Q: What is the target, and where does the binder sit?

A: It is a winged helix-turn-helix domain-containing protein from Holdemanella, possibly just one domain. An antibody Fv is modelled against a patch of helix, strand and loop that mixes hydrophobic and acidic side chains. All structures and binding effects here are computed, not measured.

Q: Here is the target sequence: MLKENIVDDSYLQFQDILLNKKEETLSCKNIKYQLSKYECSILSLLIRSELNTVPIWLVIEKVWQNMVDVDVKTVSLYISYVNRKLKALDSKAYIKFDEENIELCVNI

And the starting design: VH: EVQLVQSGAELKKPGESLKISCKASGYRFTHYYIVWVRQMPGEGLEWMGSINPRDSDTRYSLSFEGRVTFSVDKSTTTAYLQWSSLKVSDSAIYYCARDESTRDFSSLSGPWGQGTLVTVSS VL: DIVMTQSPSSLSASVGDRVTITCRASQSSITKVNWYQQKPGKAPKVLIYANRLRRSGIPSRFSGSGSGSHFTLTISSLQPEDFATYYCQEFLYSPHPTFGQGTKVEIK

How are residues identified?

A: HC and LC mark the binder's heavy and light chains, each numbered sequentially. Every variant is built on and compared with the incumbent, the best design so far.

Q: What comes of HC threonine 30 to leucine with HC arginine 54 to glycine?

A: The pair is predicted to be deleterious. HC Thr30 only grazes target Leu51, while HC Arg54 rests against that leucine and hydrogen-bonds to its backbone. Glycine would plausibly forfeit this grip, but the variant has no reliable model, and neither substitution is isolated.

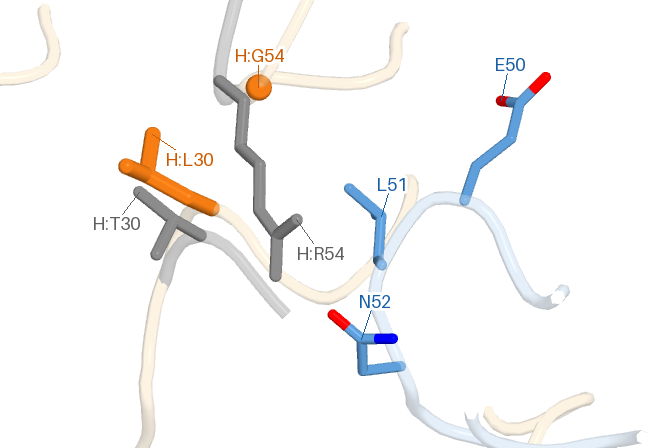
HC threonine 30 to leucine and arginine 54 to glycine are overlaid on the earlier pose, with old side chains gray, new ones orange, and target Glu50, Leu51 and Asn52 blue. Each close-up shows one of several predicted models, with close polar atoms joined by dashes; the text counts only contacts that most of the models share.

Q: And HC phenylalanine 105 to leucine?

A: It is predicted to be deleterious. This CDR-H3 ring lies against target Leu58 and Lys62. Leucine may cover that surface less well, though its placement is uncertain.

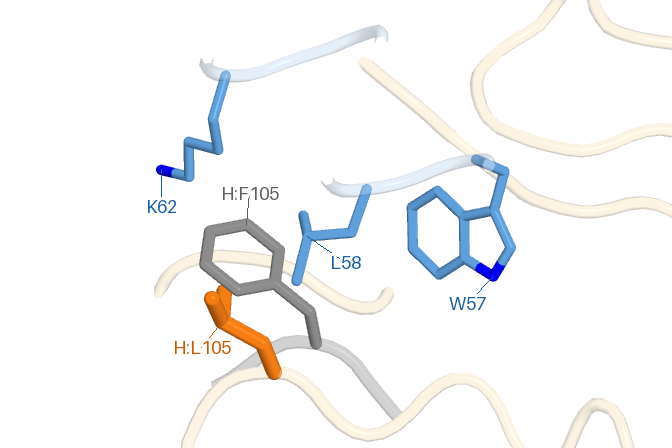
HC phenylalanine 105 to leucine is shown with target Trp57, Leu58 and Lys62.

Q: What about HC threonine 102 to valine, in the same loop?

A: The predicted effect is deleterious. Threonine only brushes target Ser49, and valine swaps its hydroxyl for a methyl. With no dependable new pose, that faint contact does not explain the result.

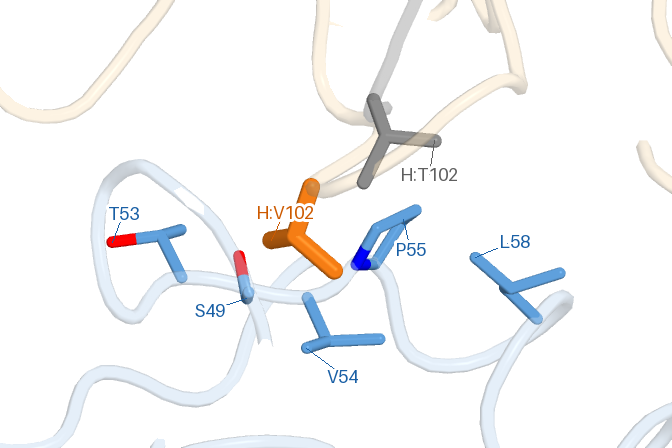
HC threonine 102 to valine is overlaid near target Ser49, Thr53 and Pro55.

Q: How does HC arginine 98 to histidine fare?

A: This too is predicted to be deleterious. The arginine scarcely reaches target Asn101, and the variant cannot be placed confidently. A role in supporting CDR-H3 is possible, but the contacts leave the cause open.

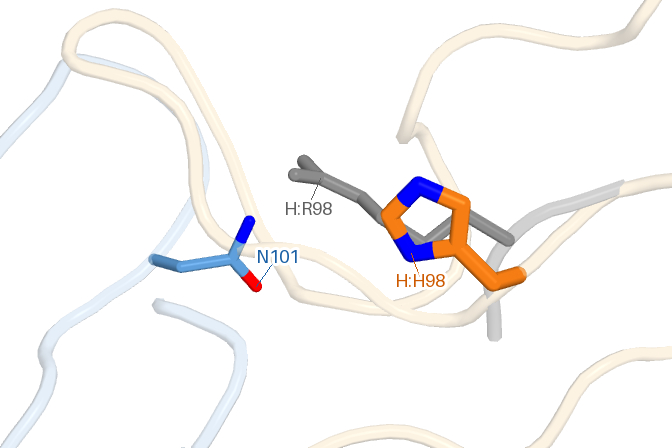
HC arginine 98 to histidine is overlaid beside target Asn101.

Q: And HC arginine 28 to glutamine, in CDR-H1?

A: The substitution is predicted to be deleterious. Arginine forms a salt bridge with target Glu103, hydrogen-bonds to target Tyr94 and leans on target Cys105. Glutamine's contacts are unresolved, but being shorter and uncharged, it probably cannot do all three jobs.

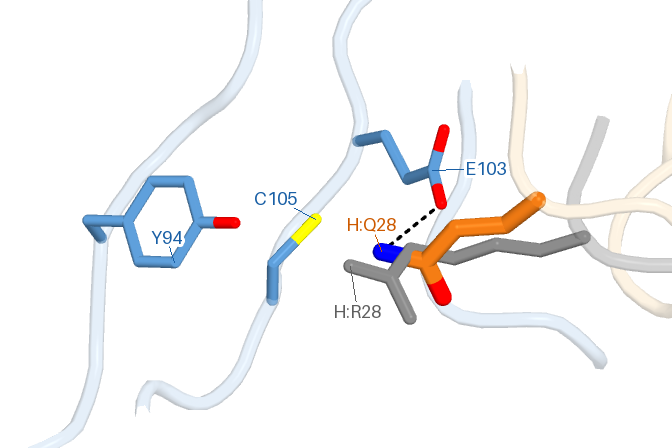
HC arginine 28 to glutamine appears with target Tyr94, Glu103 and Cys105.

Q: What about HC asparagine 52 to aspartate with HC glutamate 100 to aspartate?

A: Together they are predicted to be deleterious. The original residues touch target Leu51 and Pro55, respectively. Extra negative charge may suit this acidic site poorly, but no trustworthy pose emerges, and the two effects cannot be separated.

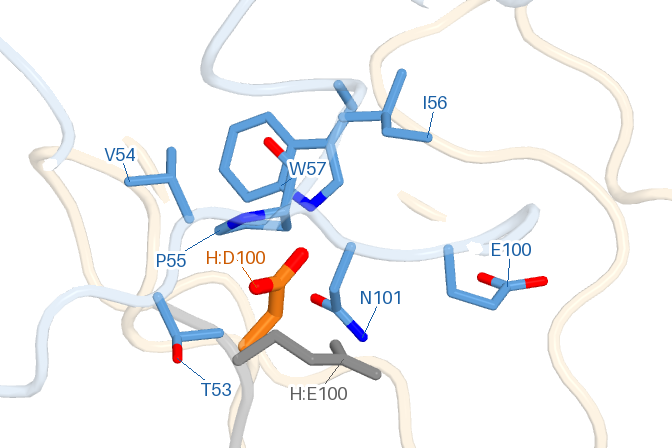
HC glutamate 100 to aspartate is overlaid near target Thr53, Pro55, Trp57 and Asn101.

Q: What does HC arginine 54 to histidine do?

A: It is predicted to be deleterious. Histidine is shorter and mostly uncharged, so it may miss arginine's hydrogen bond to the backbone of target Leu51. Its own position is uncertain.

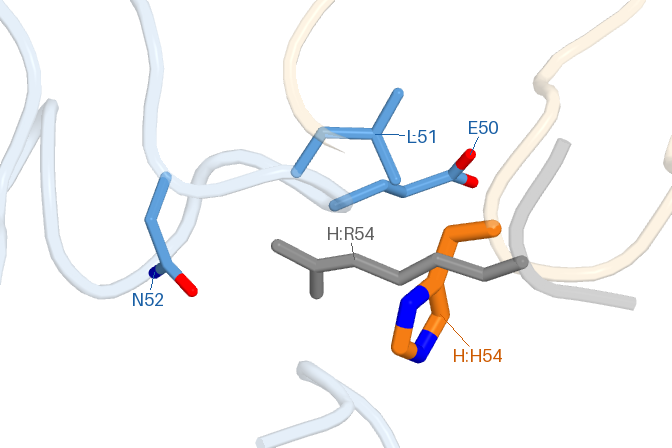
HC arginine 54 to histidine is overlaid beside target Glu50, Leu51 and Asn52.

Q: And LC tyrosine 49 to glycine?

A: A deleterious effect is predicted. Although a framework residue, this tyrosine sits against target Trp57 and hydrogen-bonds to target Glu100. The variant lacks a reliable model, but glycine has neither ring nor hydroxyl, so both contacts presumably go.

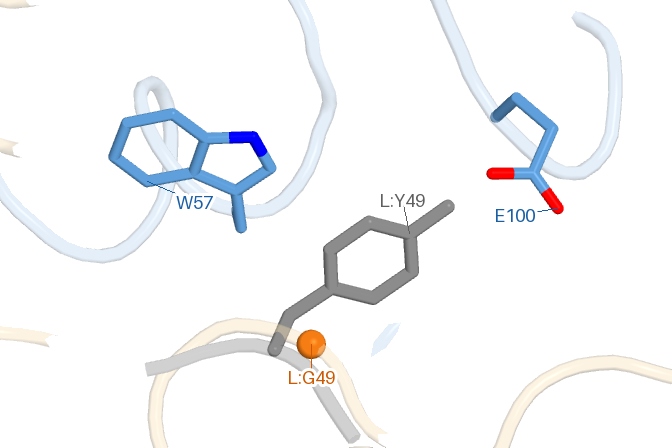
LC tyrosine 49 to glycine is overlaid near target Trp57 and Glu100.

Q: How about HC serine 101 to histidine?

A: That is predicted to be neutral, so the starting design remains the incumbent. Serine has no consistent target contact, whereas histidine meets target Leu51. The pose shifts, and HC Glu100 gains a hydrogen bond to target Trp57. However, HC Arg28 loses target Tyr94 and Cys105, and HC His31 loses its backbone hydrogen bond to target Thr53. Gains and losses appear to cancel.

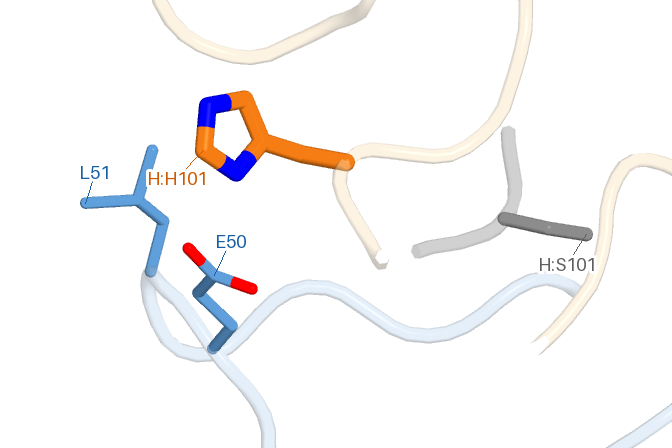
HC serine 101 to histidine is shown near target Glu50 and Leu51, with the old binder laid onto the new pose.

Q: What happens with HC arginine 54 to lysine?

A: Lysine is predicted to be deleterious, and its contacts cannot be assigned. Positive charge alone seems insufficient. Alongside glycine and histidine, this suggests that arginine's reach and branched hydrogen-bond donors suit the target backbone at Leu51.

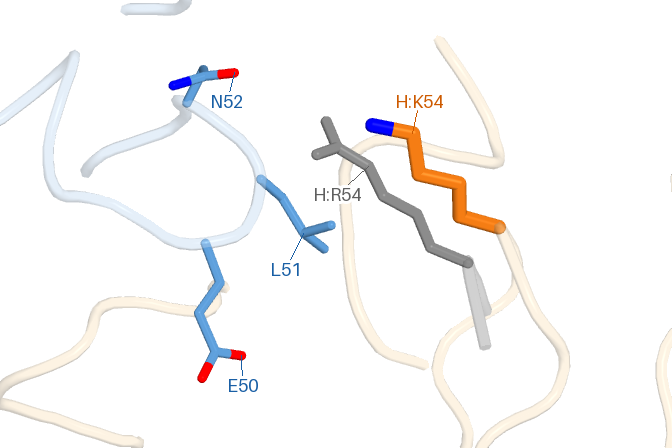
HC arginine 54 to lysine appears with target Glu50, Leu51 and Asn52.

Q: And HC glutamate 100 to isoleucine?

A: It is predicted to be strongly beneficial, and this variant becomes the incumbent. Glutamate contacts only target Pro55, while isoleucine nestles against target Thr53, Pro55 and Asn101. HC Phe105 also trades target Lys62 for Pro55. Fuller packing may help, as may removing a negative charge from an acidic neighbourhood.

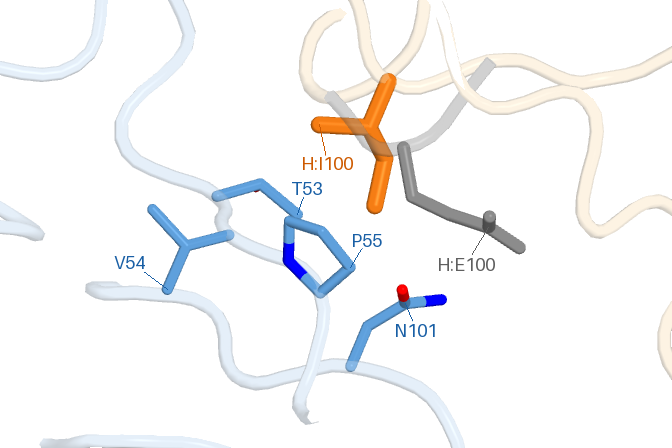
HC glutamate 100 to isoleucine is shown with target Thr53, Val54, Pro55 and Asn101.

Q: What about HC threonine 30 to serine?

A: The change is predicted to be beneficial and is carried forward with HC Ile100. Serine keeps the hydroxyl and drops a methyl, but both residues merely graze target Leu51, so the contacts do not explain the gain.

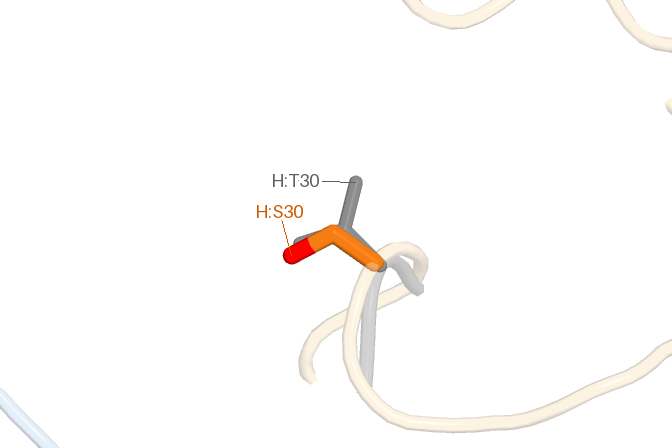
HC threonine 30 to serine is shown with no target residue close enough to draw.

Q: How do HC arginine 54 to histidine and HC aspartate 55 to tyrosine fare together?

A: They are predicted to be strongly deleterious. In the incumbent, HC Arg54 hydrogen-bonds to target Asn52 and the backbone of target Glu50 and Leu51. Histidine retains only the packing against Leu51. Tyrosine lies against target Glu50, removing a close pairing of negative charges, and LC Arg55 gains a salt bridge to target Glu99.

Yet hydrogen bonds also disappear between HC Arg28 and target Tyr94, and between HC His31 and target Leu51 and Thr53. Histidine's earlier result makes it a likely contributor, while tyrosine's own effect is unknown.

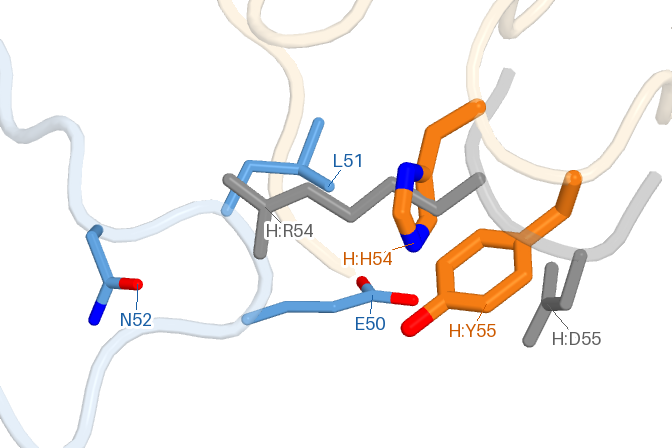
HC arginine 54 to histidine and aspartate 55 to tyrosine appear with target Glu50, Leu51 and Asn52.

Q: And HC asparagine 52 to phenylalanine?

A: A strongly deleterious effect is predicted. The incumbent's asparagine hydrogen-bonds to target Glu50, whereas phenylalanine only skims target Leu51. The binder shifts, bringing HC Arg98 and Ser109 to target Glu100, but HC Arg28 loses target Tyr94 and Cys105. HC His31 exchanges its hydrogen bond to target Leu51 for packing. A bulky ring probably fits this polar spot poorly.

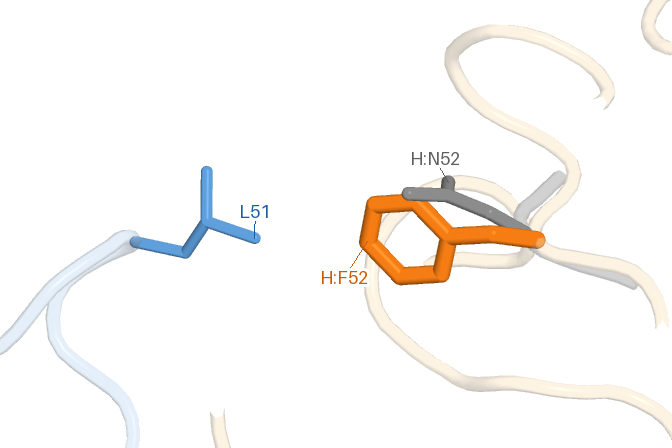
HC asparagine 52 to phenylalanine is shown near target Leu51, with the old binder laid onto the new pose.

Q: What about HC isoleucine 100 to threonine with LC phenylalanine 91 to leucine?

A: The pair is predicted to be beneficial, and both join the incumbent. Isoleucine now touches target Pro55 and Asn101, and threonine keeps only Asn101. In CDR-L3, leucine rests on target Trp57 as phenylalanine does. HC His31 and Tyr32 lose hydrogen bonds to target Leu51 and Asn101, respectively. These contacts do not explain the gain, and neither substitution can take sole credit. Threonine is, however, uncharged and beta-branched like isoleucine, which may matter more here than extensive packing.

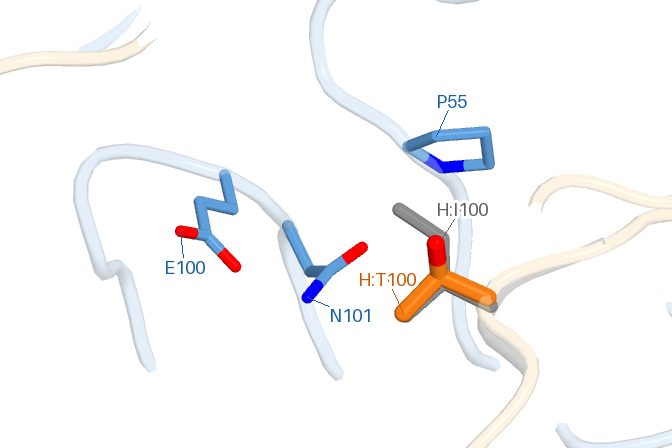
HC isoleucine 100 to threonine is shown with target Pro55, Glu100 and Asn101.

Q: Which design is best overall?

A: It is the one carrying HC Ser30, HC Thr100 and LC Leu91: VH: EVQLVQSGAELKKPGESLKISCKASGYRFSHYYIVWVRQMPGEGLEWMGSINPRDSDTRYSLSFEGRVTFSVDKSTTTAYLQWSSLKVSDSAIYYCARDTSTRDFSSLSGPWGQGTLVTVSS VL: DIVMTQSPSSLSASVGDRVTITCRASQSSITKVNWYQQKPGKAPKVLIYANRLRRSGIPSRFSGSGSGSHFTLTISSLQPEDFATYYCQELLYSPHPTFGQGTKVEIK

Relative to the start, these substitutions are together predicted to be strongly beneficial, and the interface is modelled with confidence.

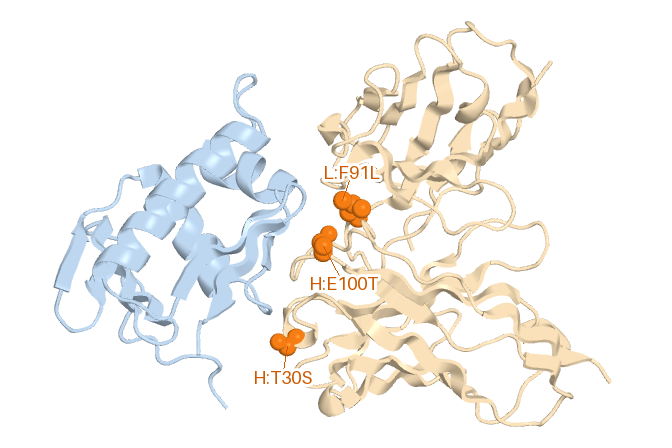
The whole complex shows the target in pale blue, the binder in pale orange, and side chains that differ from the start as orange spheres.

Q: So what does this target want from a binder?

A: The predictions favor arginine at HC 28, facing target Tyr94 and Glu103, and at HC 54, facing the target loop from Glu50 to Asn52. That loop also meets HC Tyr33 and the small, polar HC Asn52, while HC His31 and Tyr32 engage target Thr53 and Glu103.

They also favor hydrophobic cover for target Trp57, with aromatic rings at HC 105 and LC 49, and leucine acceptable at LC 91. Nearby, LC Lys32 and Arg55 pair with target Glu61 and Glu100. At HC 100 the preference is for an uncharged, branched residue over an acid, and at HC 30 for serine over threonine.

The predictions argue against replacing HC Arg28 or Arg54, trimming those two aromatics, or putting a bulky ring at HC 52. They also favor keeping HC Arg98 and Thr102, however faint their target contacts look.